Biochemist: The target is a bacterial HTH arsR-type domain-containing protein: MRPLIHPAIDDVRPEAILHALSDPARAAIFARIMRAGCVEACSALAAVGDRVIPKSSLSNHFKILREAGLIRSERAGVEVRNHSRWDEIEARFPGLLPGIINAYAATPAGNADGIAALDDD

The starting nanobody, numbered sequentially along its chain, is: QVQLQESGGGLVQPGGSLRLSCAASGDTLSLFIEGWYRQSPGKQRELVATIFGDYAFNHVYSVKGRFTISRENAKNAWYLQMNSLKPEDTGVYYCHAIDIDGEQSWGQGTQVTVSS

Structure prediction before any mutation:
Amino acid sequence: MRPLIHPAIDDVRPEAILHALSDPARAAIFARIMRAGCVEACSALAAVGDRVIPKSSLSNHFKILREAGLIRSERAGVEVRNHSRWDEIEARFPGLLPGIINAYAATPAGNADGIAALDDD
Amino acid sequence: QVQLQESGGGLVQPGGSLRLSCAASGDTLSLFIEGWYRQSPGKQRELVATIFGDYAFNHVYSVKGRFTISRENAKNAWYLQMNSLKPEDTGVYYCHAIDIDGEQSWGQGTQVTVSS
Repeated sequence: MRPLIHPAIDDVRPEAILHALSDPARAAIFARIMRAGCVEACSALAAVGDRVIPKSSLSNHFKILREAGLIRSERAGVEVRNHSRWDEIEARFPGLLPGIINAYAATPAGNADGIAALDDD
Repeated sequence: QVQLQESGGGLVQPGGSLRLSCAASGDTLSLFIEGWYRQSPGKQRELVATIFGDYAFNHVYSVKGRFTISRENAKNAWYLQMNSLKPEDTGVYYCHAIDIDGEQSWGQGTQVTVSS
């Protein structure tokens, strides 16, 4: 089994962070890791809402998050524990993560009809 | 599908406090950003505060330090604690959420009126 690969903070690339958070499902997984603190295993995150994410897809999401530098993964026997590197990324790239998240929050799907948003002017 | 219901609005004197609550039901584990919007009379609806993971963000400068958003994971609920209320905080407050498909959910709104 290959070792879990984590970039040193100085090697973290902003384009890797942007790619990792471009998928709302992957952003939701990252949020779940933060809420839970030290999160055990993929199995604790296998269900997102009424959806069941296949283990192979979930493993790939964790790989992308880990290699982008957003999470740190540690093996504990056959389990992998994940925790957030948000504070490291915020120190390295101030405002990057809040900017991405706030853009998601400010994108009005109901107003994304376009016409409704313009009519509010 | 996620359904949101606000509560806790009302009439309050300037300097007073209110706590708004948003109760979510349905596919609530799919939500990744939760928050509050408000719409003041004659103005466009504006994003007030959001939660992502365990990080809270204020989006309106004039409420910084007065409004606090929080989440109670066990109840699928989030709150807006509003302290030191001013007449300009008057408006309809909407809870809001975004799921993993990018779909947005809105409550019906709760009126907050700050007047002497």

Every structure and outcome here is computed, and none is measured.

What does F52T do in the binder's CDR2?

Structural biologist: Phe52 nestles among the target's helical residues Ala27, Phe30, Ala31, Met34, Trp86 and Ile101. The mutation is predicted to weaken binding and is dropped. Threonine reaches only Ile101, probably leaving this hydrophobic pocket underfilled.

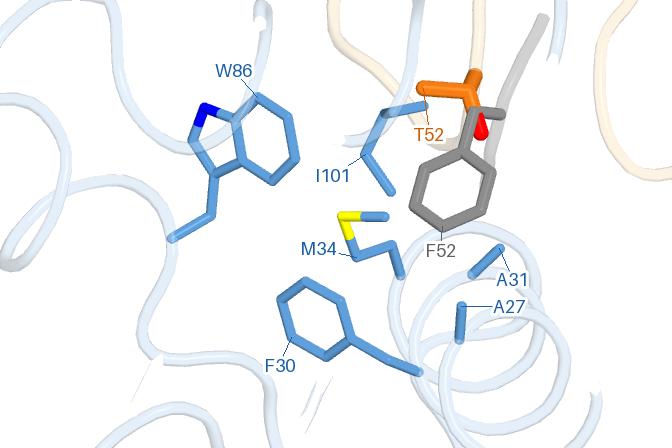
F52T, with the old side chain gray, the new one orange, and target Ala27, Phe30, Ala31, Met34, Trp86 and Ile101 blue. Only one of the repeated predictions is pictured each time, with dashes for its possible hydrogen bonds; some don't hold up in repeat predictions, and the text doesn't count them.

Biochemist: And F57L, in the same loop?

Structural biologist: Phe57 rests against target Trp86 and Pro98. The mutant scores about the same and is not kept. Leucine trades Trp86 for target Ile101, perhaps an even exchange of nonpolar surface.

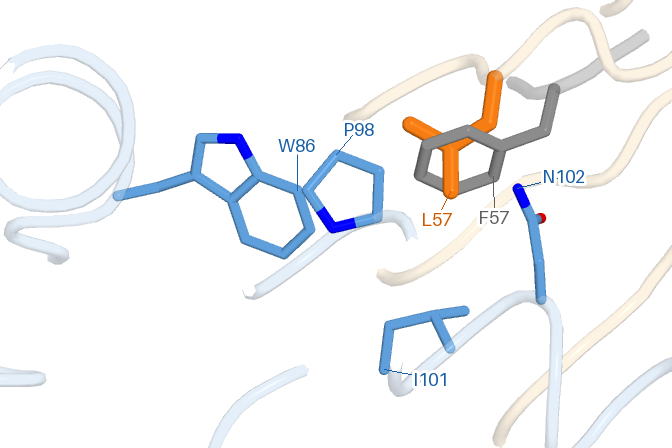
F57L beside target Trp86, Pro98, Ile101 and Asn102.

Biochemist: What about I100V in CDR3?

Structural biologist: The binder's Ile100 touches target Ala25, Ala28 and Arg51. Predicted binding hardly changes, so isoleucine stays. Valine meets target Pro24 and Ala25, suggesting that either aliphatic side chain can find a seat.

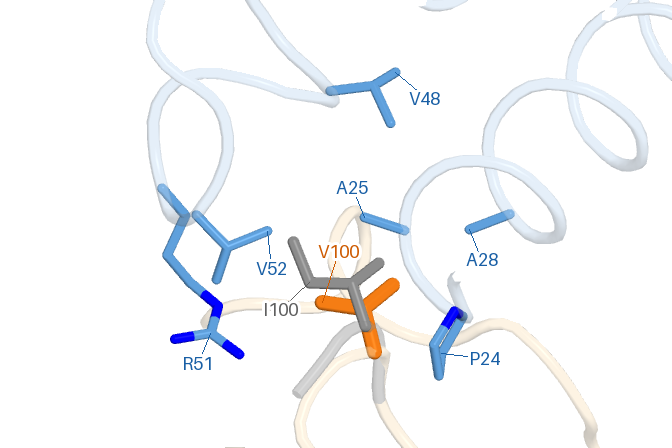
I100V near target Pro24, Ala25, Ala28 and Arg51.

Biochemist: And D101E next door?

Structural biologist: Asp101 forms a salt bridge with target Arg51. The change is computed to be neutral and is set aside. The longer glutamate only grazes Arg51, so the bridge may contribute little here.

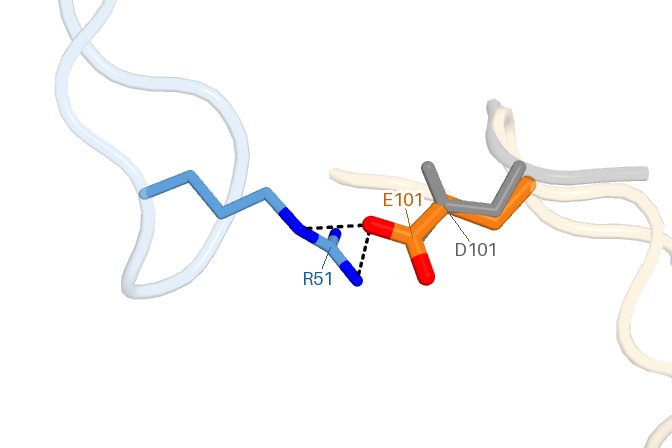
D101E with target Arg51.

Biochemist: What happens with F57L and Q104H together?

Structural biologist: Phe57 contacts target Trp86 and Pro98, while Gln104 in CDR3 skims the target's loop at Thr107, Pro108 and Ala109. This mutant is superior by the score and becomes the best design so far. His104 settles against Thr107, and Leu57 only brushes target Pro98 and Asn102. Since F57L alone is neutral, histidine probably helps, by itself or together with the leucine.

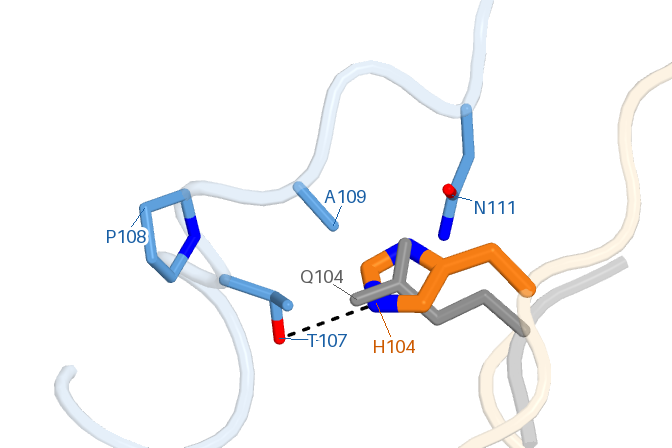
Q104H beside target Thr107, Pro108 and Ala109.

Biochemist: On that background, how does I33W in CDR1 fare?

Structural biologist: Ile33 lies against Tyr104 and Ala105 on a target helix. The mutation is computed to be unfavorable, so isoleucine remains. Tryptophan touches target Ile101 and Tyr104 but leaves Ala105, as does the binder's Ile98. The bulky ring may disturb the fit along this helix.

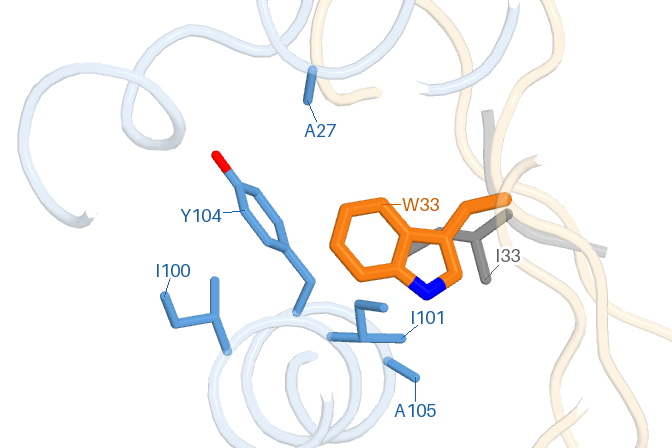
I33W with target Ile101, Tyr104 and Ala105.

Biochemist: And I98L in CDR3?

Structural biologist: Ile98 contacts target Ala105. Leucine is predicted to strengthen binding and is carried forward. It leans on target Tyr104 instead, and the binder's Asp101 regains its salt bridge to target Arg51. Moving the branch point away from the backbone may help the side chain reach the aromatic ring.

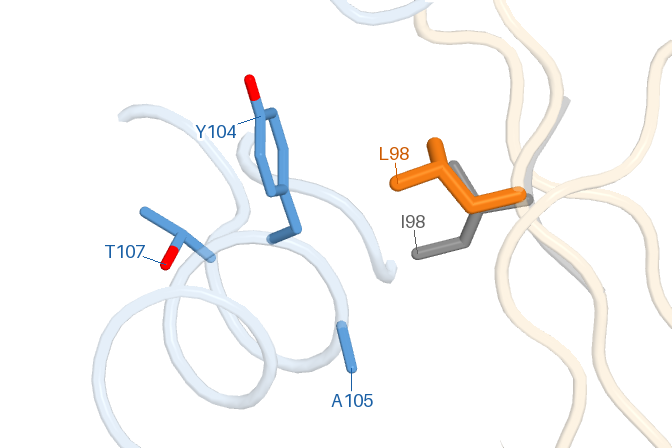
I98L near target Tyr104, Ala105 and Thr107.

Biochemist: What does G102T do?

Structural biologist: Gly102 in CDR3 has no lasting contact with the target. The score is essentially unchanged, and glycine stays. Threonine reaches target Pro24 while the binder's Leu47 loses target Ala105, so gain and loss may cancel.

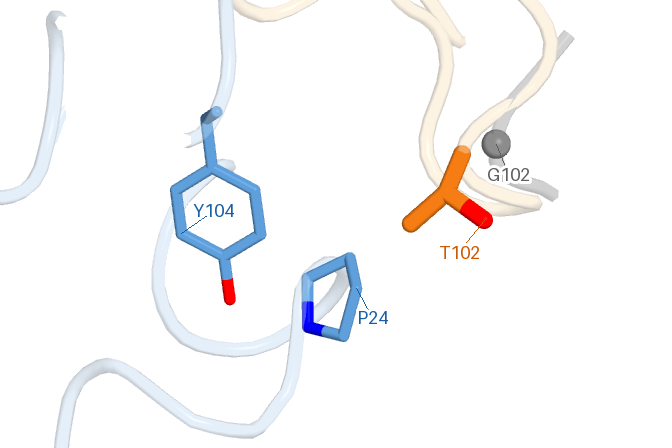
G102T with target Pro24 and Tyr104.

Biochemist: What about L98R?

Structural biologist: Leu98 sits against target Tyr104. The mutant scores level with the best design so far and is not adopted. Arginine keeps that contact, possibly through its long hydrocarbon stem, which suggests that reaching the ring matters more than charge.

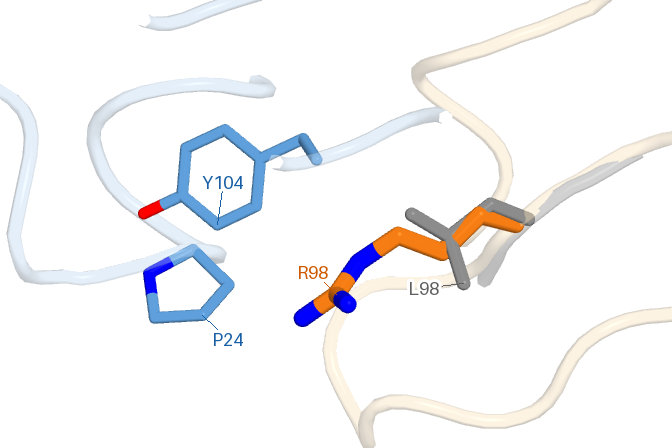
L98R beside target Pro24 and Tyr104.

Biochemist: And G53D combined with Y55A in CDR2?

Structural biologist: Gly53 lightly touches target Ala31, Met34 and Arg35, and Tyr55 lies against target Trp86 and Pro98. The pair is far inferior by the score and is discarded. The binder cannot be placed reliably, so there are no new contacts to read. Crowding by aspartate or loss of the ring could be responsible, but the two cannot be separated.

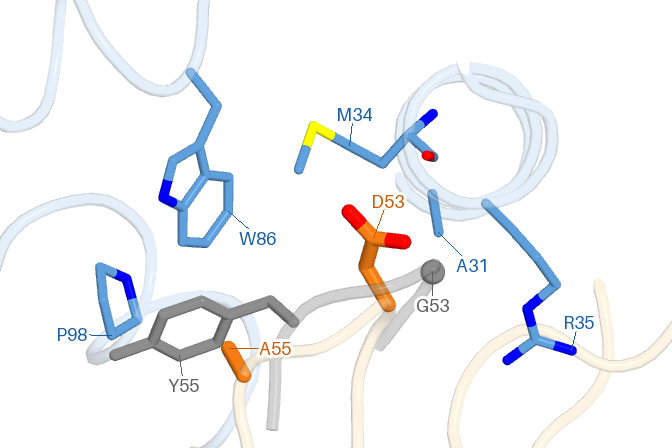
G53D and Y55A with target Ala31, Met34, Arg35, Trp86 and Pro98.

Biochemist: How about reversing a charge with D54R?

Structural biologist: Asp54 touches target Met34. Arginine is predicted to weaken binding and is rejected. It still meets Met34, while the binder's Tyr55 leaves target Pro98 for Met34 and a hydrogen bond to Asp87. These contacts do not clearly explain the loss.

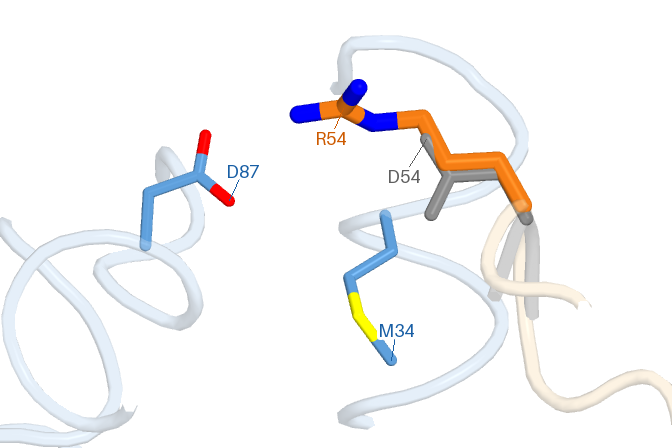
D54R near target Met34 and Asp87.

Biochemist: What does F32Y do in CDR1?

Structural biologist: Phe32 fits among target Pro24, Ala27, Ala28 and Tyr104. The mutation is computed to be roughly neutral, so phenylalanine stays. Tyrosine loses Tyr104 but holds the others, suggesting that its ring does much the same job.

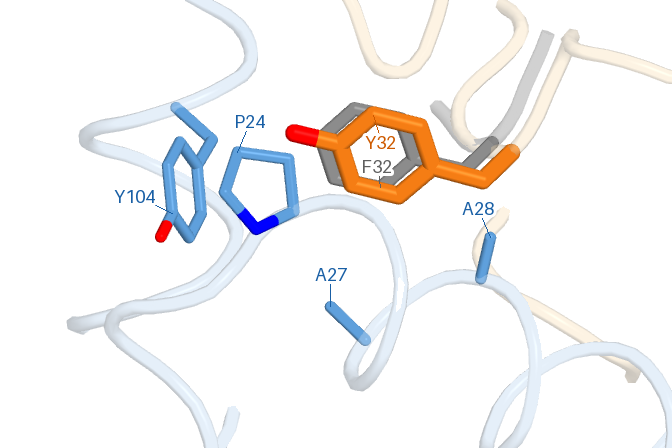
F32Y among target Pro24, Ala27, Ala28 and Tyr104.

Biochemist: And D54G with H104Q?

Structural biologist: Asp54 contacts target Met34, and His104 at this stage only skirts target Tyr104 and Ala105. The combination is computed to be strongly unfavorable, and neither change is kept. Gly54 grazes target Arg35, Gln104 meets target Pro108, and the binder's Leu29 loses its backbone hydrogen bond to target Gly49. A looser CDR2, the missing histidine or both may account for it.

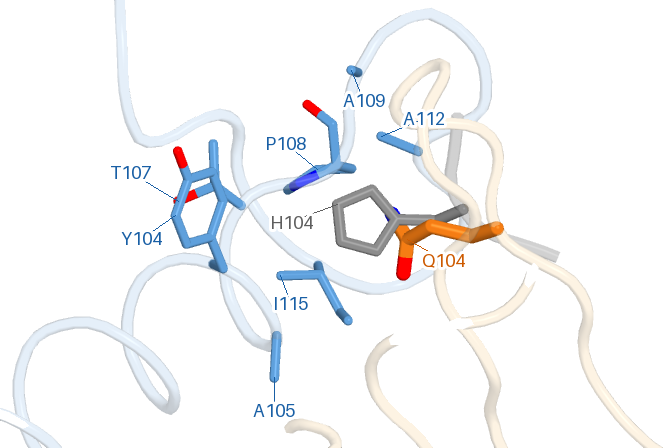
H104Q with target Tyr104, Ala105, Thr107 and Pro108.

Biochemist: What about F32V?

Structural biologist: The Phe32 ring spans target Pro24, Ala27, Ala28 and Tyr104. Valine is predicted to weaken binding greatly and is dropped. It touches only target Ala31, the binder shifts, and CDR1 loses its contacts with target Gly49. Since tyrosine is tolerated, a large ring here probably helps hold the binder in position.

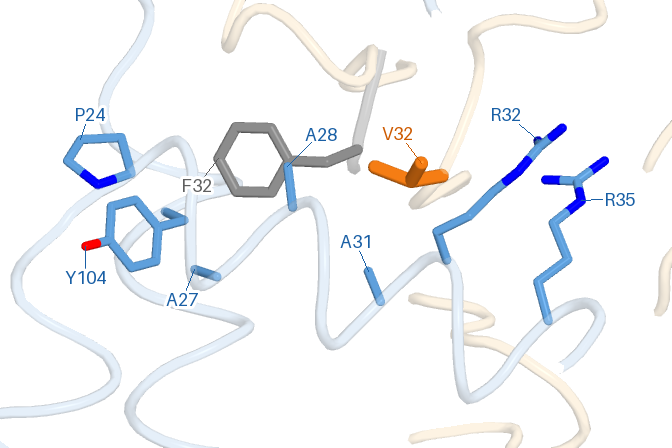
F32V near target Pro24, Ala27, Ala28, Ala31 and Tyr104.

Biochemist: And F52H?

Structural biologist: Phe52 still occupies the pocket lined by target Ala27, Phe30, Ala31, Met34, Trp86 and Ile101. By the score, the mutant is far inferior to the best design so far, which stands. Histidine retains only Ala31, Met34 and Ile101. Like threonine, it seems too small and polar for this site.

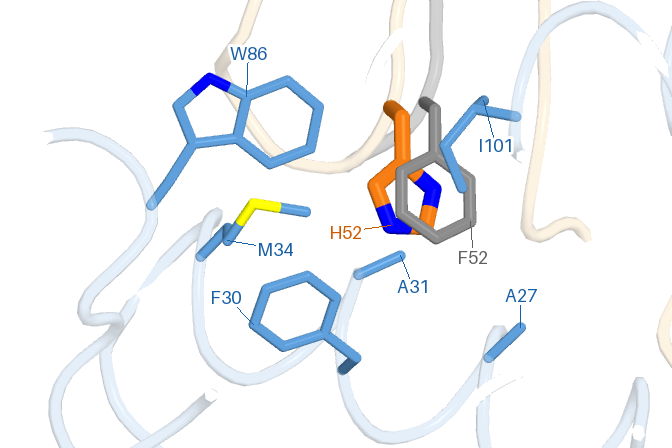
F52H among target Ala27, Phe30, Ala31, Met34, Trp86 and Ile101.

Biochemist: How does Y55K fare?

Structural biologist: Tyr55 rests on target Trp86 and Pro98. The mutation is computed to be favorable and is kept. Lysine runs along target Met34 and Trp86 and forms a salt bridge with Asp87, while the binder's Leu57 picks up target Ile101. Its hydrocarbon stem probably preserves nonpolar contact while bringing a positive charge to the acid.

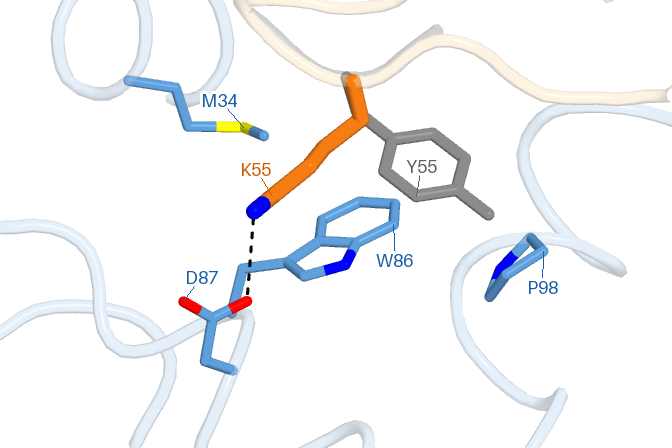
Y55K with target Met34, Trp86, Asp87 and Pro98.

Biochemist: Which design is best overall?

Structural biologist: The one carrying Y55K, F57L, I98L and Q104H. It is far superior to the start by the score, and its interface is predicted with confidence. Its sequence is: QVQLQESGGGLVQPGGSLRLSCAASGDTLSLFIEGWYRQSPGKQRELVATIFGDKALNHVYSVKGRFTISRENAKNAWYLQMNSLKPEDTGVYYCHALDIDGEHSWGQGTQVTVSS

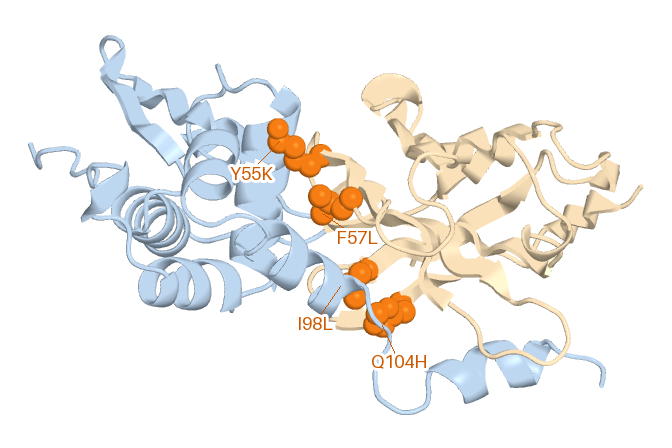
The final complex, with the target pale blue, the binder pale orange, and the Y55K, F57L, I98L and Q104H side chains as orange spheres.

Biochemist: So what does this target want from a binder?

Structural biologist: The predictions favor large aromatic anchors on its nonpolar helical surface: phenylalanine at binder position 52, and phenylalanine or tyrosine at 32. Around them, they favor lysine at 55 to pair with target Asp87, and a side chain at 98 that reaches target Tyr104, as leucine and arginine do. Histidine at binder position 104, near target Thr107, also appears useful, though it is seen only alongside Leu57. Binder positions 57, 100, 101 and 102 tolerate the modest changes tried.

The predictions argue against small or polar residues at 52, valine at 32, tryptophan in place of Ile33 and arginine in place of Asp54. They also strongly disfavor G53D with Y55A and D54G with H104Q, without showing which member of each pair is responsible.